# Design review: a minibinder against the Actinomycetes mini-circle protein

Target, mini-circle protein: MSSNSTSSPAREWPAPAADDELRLLTDFLTFLRLTAVSKVEGLSFEQASAAPIPTSPVVTALGVLRHLTAVERWWLSIESGGVELPSLWGADADASWLLHDGDTVESVIAEYRAEWELSAKALAGLRPDDRTRGDHQDNGRTVRWVLAHLVQETGRHVGHLDLLRELADGTKGE

Starting binder, 77 residues: HRETVREELLSEARAPRAQLRRAEGASPRRLRAYERLFERIFRKILKAAKKLGDEELMREVEEIREDVMRRLRELRE

Here is the predicted structure of the unmutated complex.
């Protein structure tokens, strides 16, 4: 159990007896999404835009959230749901991490949260065995594969946020 | 669809300047990392703009690139 009672409001582990695959995968994703937000909330813009790894200037707390927003847009809305929305990837692999003029801690968090709603709409009516509806380079992945990938990728980046937050203000925990 | 791609490329081209606002006082090592990153990003954006045949977009991106690279040189001083 997390000992940081004030950093992740309404965050709950998925039920251990969960028996629906789609629900289980989306519950784990939700857990990680809320963790990611909790690690960035409360930072000043200076702290949240700091890049403490000299050779990796895109690795900032805000950069992680922007990247995760692009990851959800691509995998859930565009690829799984076939929704006609602009990609947030950019021409280069690191472009999704970049800060933009006008970004604030609050606006980047809000855009990430707004993406969760788009993701939920894109997943409506899909089953784990469905093939992705986007027609990009792939021979078609399953929705379960995409969700498992999202859980894995979001978890990895939450680990980055754990370290970034600790470096910024000493906050630890899950 | 083509207008959406244009908007995405232009937005991507504008992002390096925002990133540079946090680079004041950066070490030479960090400034070199920014330089490599931004050159790669601009190269790929210009390639994509050329594929679209959008000469106005190419000109806009090149102006942005010149401003960003000038700012990087200023940070070295």
């Amino acid at each position: 159990m997390s000992s940081n009672s004030t950093s992740s409001p309404a965050r709950e582990w998925p039920a251990p007896a969960a028996d629906d695959e789609l629900r289980l995968l989306t519950d784990f994703l939700t857990f990680l999404r809320l963790t990611a937000v909790s690690k960035v909330e409360g930072l000043s813009f200076e702290q949240a835009s700091a890049a403490p790894i000299p050779t990796s200037p895109v690795v900032t707390a805000l950069g992680v959230l922007r990247h995760l927003t692009a990851v959800e847009r691509w995998w859930l809305s565009i690829e799984s749901g076939g929704v006609e929305l602009p990609s947030l990837w950019g021409a280069d692999a690191d472009a999704s991490w970049l800060l933009h003029d006008g970004d604030t801690v609050e606006s980047v968090i809000a855009e990430y949260r707004a993406e969760w709603e788009l993701s939920a709409k894109a997943l409506a009516g899909l089953r784990p065995d469905d093939r992705t509806r986007g027609d990009h380079q792939d021979n078609g992945r399953t929705v379960r594969w995409v969700l498992a990938h999202l859980v894995q990728e979001t978890g990895r980046h939450v680990g980055h946020l754990d370290l970034l937050r600790e470096l910024a203000d000493g906050t630890k925990g899950e | 669809h083509r207008e959406t791609v244009r908007e995405e490329l232009l937005s991507e081209a504008r992002a390096p300047r925002a990133q540079l606002r946090r680079a004041e006082g950066a070490s030479p090592r960090r400034l070199r990392a920014y330089e490599r990153l931004f050159e790669r990003i601009f190269r790929k954006i210009l390639k994509a703009a050329k594929k679209l045949g959008d000469e106005e977009l190419m000109r806009e991106v090149e102006e942005i690139r010149e401003d960003v690279m000038r700012r990087l040189r200023e940070l070295r001083e």

The site consists mostly of target loops. The binder's first helix follows the stretch from target P86 to D101, while its second helix runs from target P54, T55 and P57 to the acidic D92 and D94. Every structure and binding effect described here is predicted by computation, not measured. All mutations are in the binder, and each variant is compared with the parent sequence, the best design up to that point.

## L37N

L37N gives a far poorer predicted binder and is dropped. In the parent, this second-helix leucine lies against target D94; with asparagine, the binder cannot be placed reliably on the target. The position may need a nonpolar side chain, although there are no new contacts to confirm this.

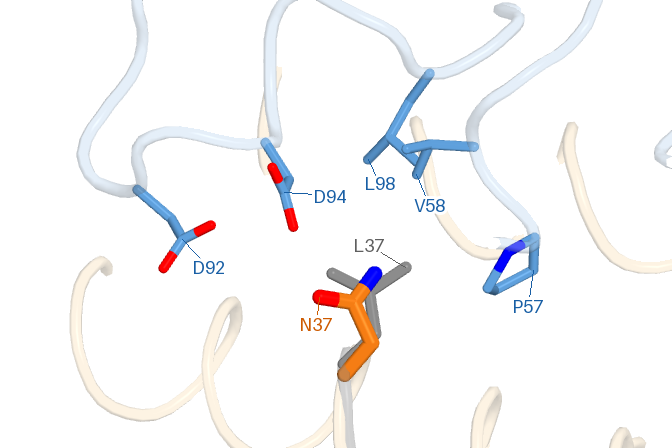
L37N laid onto the parent's pose, with the old side chain gray, the new one orange, and target P57, V58, D92, D94 and L98 blue. Throughout, dashed lines are the polar contacts of just the one model drawn; the text follows the consensus of the predictions, so the two can differ.

## A18D and A33H

Together, A18D and A33H are predicted to be severely damaging, and the parent stands. Binder A18, on the first helix, sits against target H100 and D101, and binder A33, on the second, against target T55 and P57. The variant has no dependable bound structure. Aspartate could repel target D101 and histidine could crowd the other loop, but the effects cannot be separated.

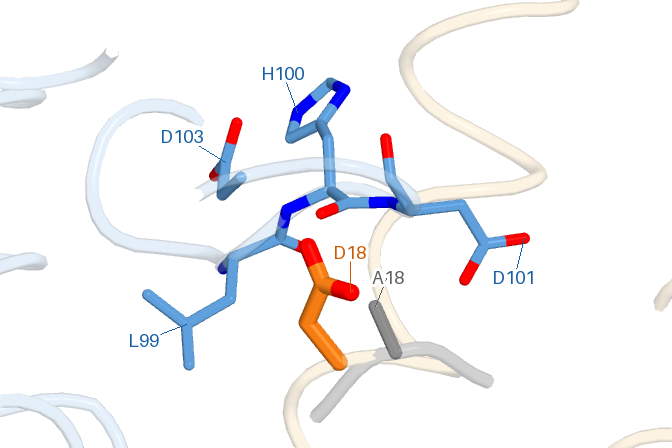
A18D laid onto the parent's pose, beside target L99, H100, D101 and D103.

## R29E

With R29E, predicted binding is improved, and the variant becomes the parent sequence. Arginine and glutamate both rest against target P54 and T55 from early in the second helix. Elsewhere, binder S11 loses its hydrogen bond to target H100, and binder I41 leaves target L98. These contacts do not explain why reversing the charge helps.

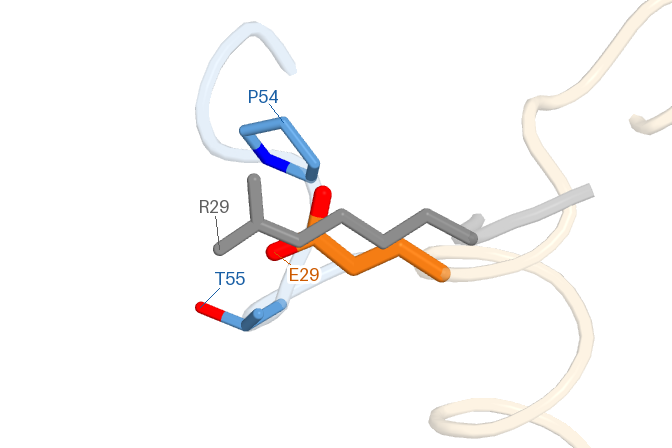
R29E with target P54 and T55.

## E12K and A18Q

The combination of E12K and A18Q is computed to be strongly unfavorable and is not kept. In the parent's first helix, E12 hydrogen-bonds to the backbone of target A91 and D92, and A18 meets target H100 and D101. No trustworthy binding mode emerges for the variant. Lysine cannot accept hydrogen bonds as a carboxylate does, and glutamine needs more room than alanine, so either could be responsible.

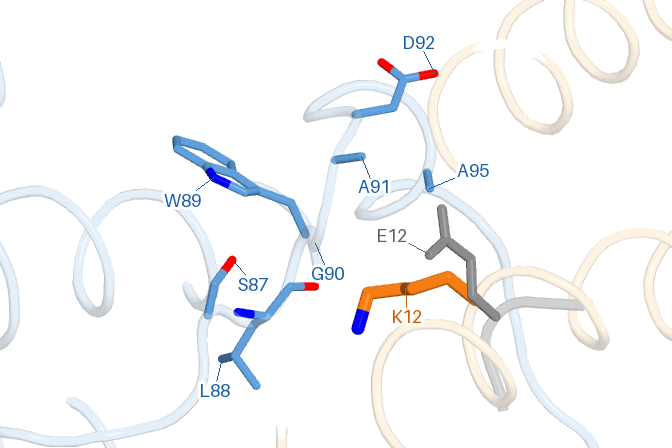
E12K with target residues S87 through D92 and A95.

## Q19F

Q19F reduces predicted binding, so glutamine stays. This first-helix residue touches target L98 and hydrogen-bonds to the backbone of target L99. Phenylalanine contacts target P57, L98 and L99, but its ring cannot form that bond. The added nonpolar contact apparently does not repay the loss.

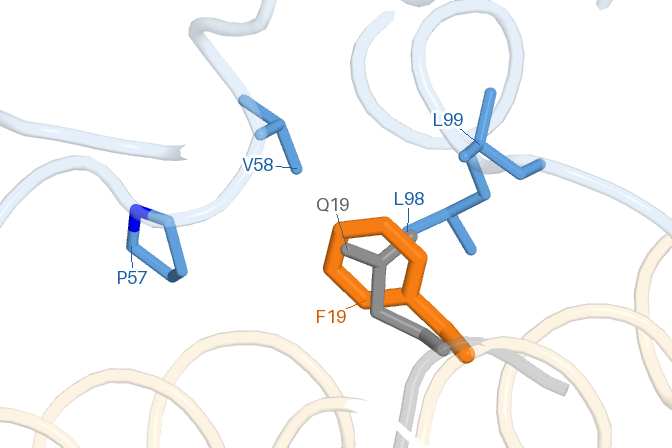
Q19F among target P57, V58, L98 and L99.

## E12K, A15I and L37A

The variant carrying E12K, A15I and L37A is far inferior by the score and is discarded. In the parent, E12 bonds to the target backbone, A15 fits against target L98 and H100, and L37 grazes target V58, D94 and L98. The variant's placement is too uncertain to yield contacts. Both E12K variants fare very badly, which casts suspicion on lysine, but added bulk at binder position 15 or lost bulk at 37 could also contribute.

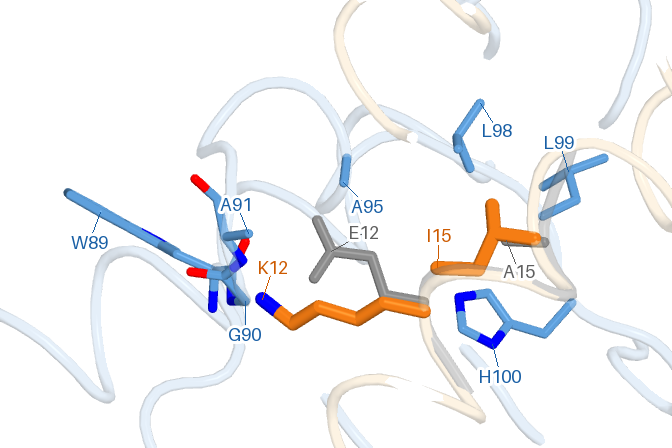
E12K and A15I laid onto the parent's pose, near target G90, A91, A95, L98 and H100.

## R30Q

R30Q is predicted to be advantageous and is carried forward. Glutamine preserves the hydrogen bond from this second-helix position to the backbone of target A51, while its close contact shifts from A51 to target P54. Binder E8 also gains hydrogen bonding to target S87, and binder F38 reaches target L98. A shorter, neutral donor may let the binder settle more closely.

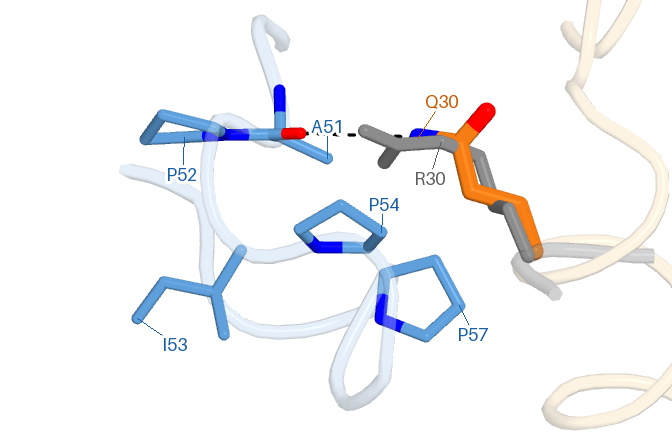
R30Q with target A51, P52, I53, P54 and P57.

## H1S and T4M

H1S with T4M makes a better predicted binder, and both join the parent sequence. Neither histidine nor serine holds a steady target contact at the binder's N-terminus. On the first helix, T4 touches target P86, whereas methionine covers target L85 as well. This wider hydrophobic contact is a plausible cause, though T4M is not tested alone.

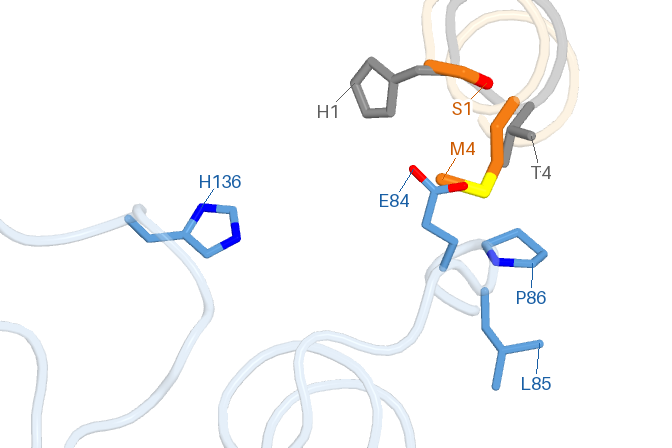
T4M and H1S with target E84, L85, P86 and H136.

## E8D, Q19P and R40K

Predicted binding is reduced by E8D, Q19P and R40K together, and none is retained. On the first helix, the shorter D8 gives up the contacts with target P86 and S87, and nearby binder M4 loses target L85 and P86. Binder P19 lacks the hydrogen bond to target L99 and may distort its helix. On the second helix, K40 keeps arginine's salt bridges to target D92 and D94, making the other mutations the likelier causes.

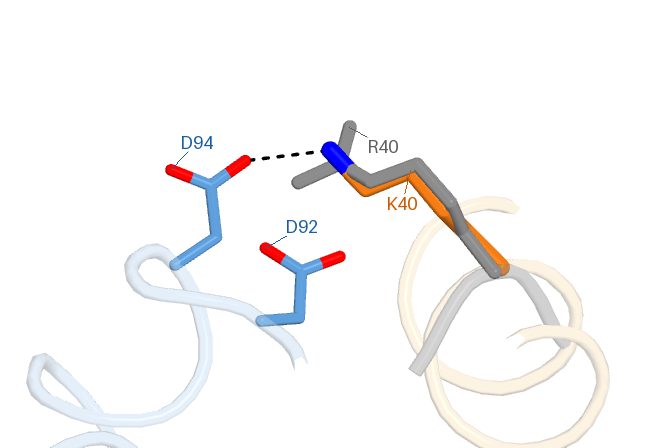
R40K with target D92 and D94.

## A33V and K44A

A33V plus K44A is computed to be unfavorable, leaving the parent unchanged. Both lie on the second helix. Valine touches target T55 and P57 as alanine does, while binder A44 stays against target A91 and D92 but loses the salt bridge to D92. Binder E8 and L9 also lose contacts with target S87 and A91, respectively. The missing charge pair is a reasonable explanation, but a cost from valine remains possible.

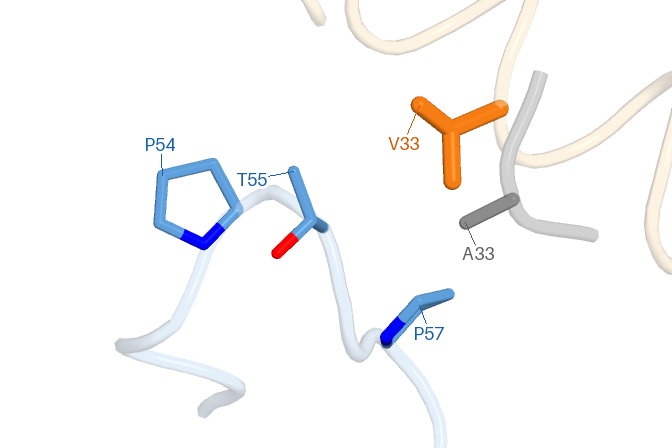
A33V with target P54, T55 and P57.

## R22L

R22L leaves predicted binding essentially unchanged, and the parent keeps arginine. Both side chains reach target F45 and L99 from the first helix. Leucine adds target S49, and binder A15 gains contact with target H100. A positive charge therefore seems unnecessary here.

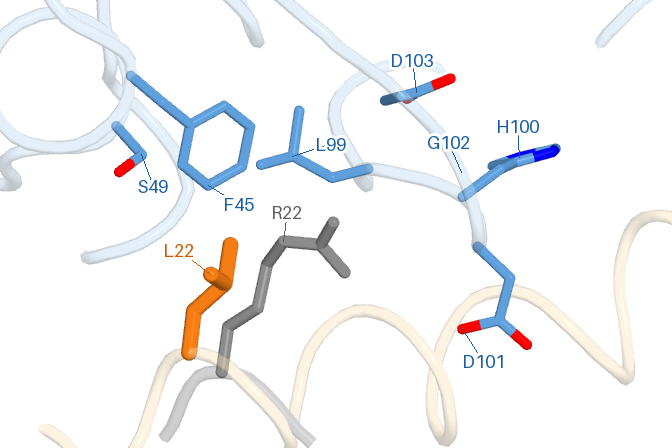
R22L near target F45, S49, L99 and H100.

## E7A, P16M and I45T

With E7A, P16M and I45T, the variant is superior by the score and becomes the parent sequence. Before and after, binder position 7 has no stable target contact, position 16 lies against target L98, and position 45 only brushes target A91. The gains appear elsewhere: binder E12 trades contact with target W89 for a hydrogen bond to the G90 backbone, binder A15 meets target H100, and binder L37 meets target V58. Removing proline may regularize the first helix, but no single mutation can be credited.

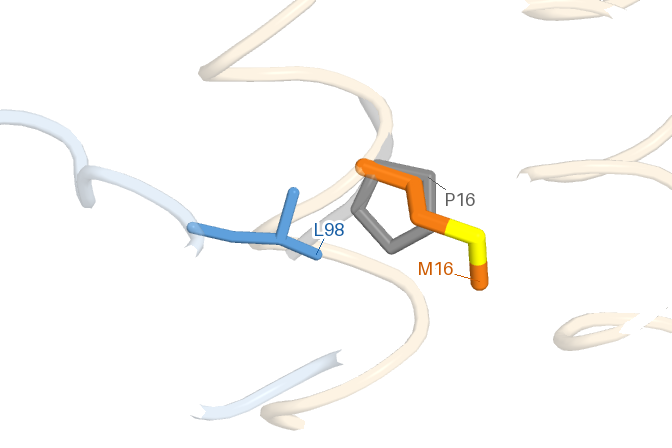
P16M with target L98.

## L9V, A15M and Q19Y

L9V, A15M and Q19Y, all on the first helix, sharply reduce predicted binding and are rejected. Valine loses leucine's contacts with target G90 and A91. Methionine keeps target H100 but not L98, and tyrosine touches target L99 without glutamine's backbone hydrogen bond. Binder E12 loses its bond to target G90, and binder A18 parts from target H100 and D101. The larger side chains may be lifting the helix off the loop.

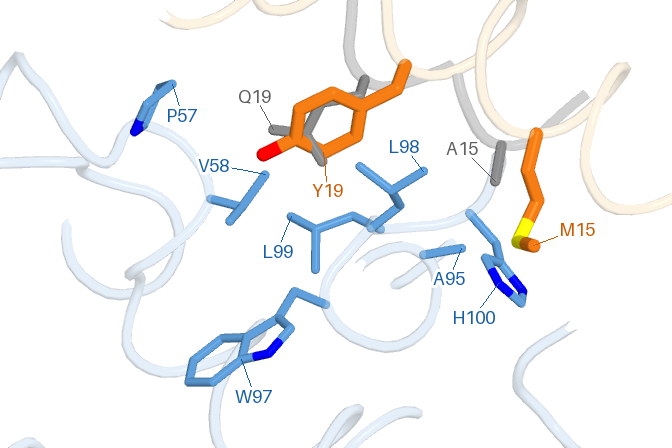
Q19Y and A15M near target P57, V58, L98, L99 and H100.

## M4L, L9V and A48F

M4L, L9V and A48F yield a poorer predicted binder, so the parent is retained. Binder L4 keeps target P86 but loses L85. Binder V9 again falls short of target G90 and A91, and binder E12 again loses its bond to G90. On the second helix, F48 makes fuller contact with target A91 than alanine does, apparently without offsetting the first-helix losses.

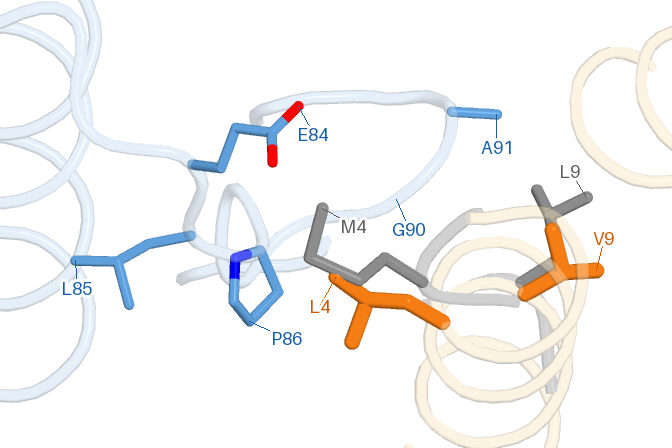
M4L and L9V with target E84, L85, P86, G90 and A91.

## Q30L

Q30L is predicted to be damaging and is not adopted. Leucine keeps the contacts with target P54 and P57 but cannot hydrogen-bond to the backbone of target A51, and binder L37 loses target V58. Arginine and glutamine both make that bond, suggesting that a donor matters here.

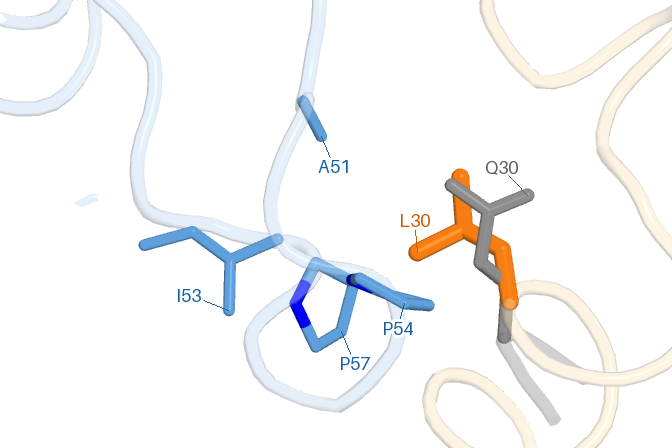
Q30L with target A51, I53, P54 and P57.

## The design with H1S, T4M, E7A, P16M, R29E, R30Q and I45T

The best design overall is a far better predicted binder than the start, and its interface is modelled with confidence.

Final sequence: SREMVRAELLSEARAMRAQLRRAEGASPEQLRAYERLFERIFRKTLKAAKKLGDEELMREVEEIREDVMRRLRELRE

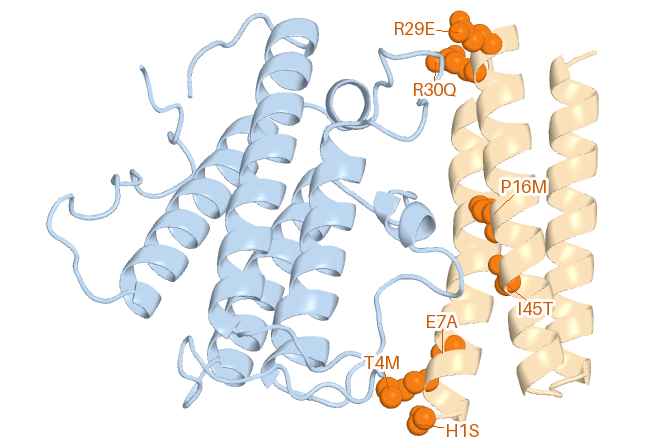
The final complex, with the target pale blue, the binder pale orange, and side chains that differ from the start as orange spheres.

## What this target wants from a binder

The predictions favor polar side chains that hydrogen-bond to the backbone of the target's loops: binder E8 to target S87, E12 to target G90 through D92, Q19 to target L99, and Q30 to target A51. Single mutations support both glutamines, while evidence for the glutamates comes from combined changes.

Around these, the favored binder has methionine at 4 over target L85 and P86, leucines at 9 and 37, methionine at 16 against target L98, and small alanines at 15, 18 and 33. Positive residues at binder positions 40 and 44 complement the target's D92 and D94 patch. Glutamate is preferred to arginine at binder position 29, and position 22 accepts arginine or leucine.

The predictions argue against exchanging the glutamines' hydrogen bonds for hydrophobic contact, and against asparagine at binder position 37. Less directly, they disfavor lysine at 12, proline at 19, shorter side chains at 8, 9 and 44, and added bulk at the interface alanines.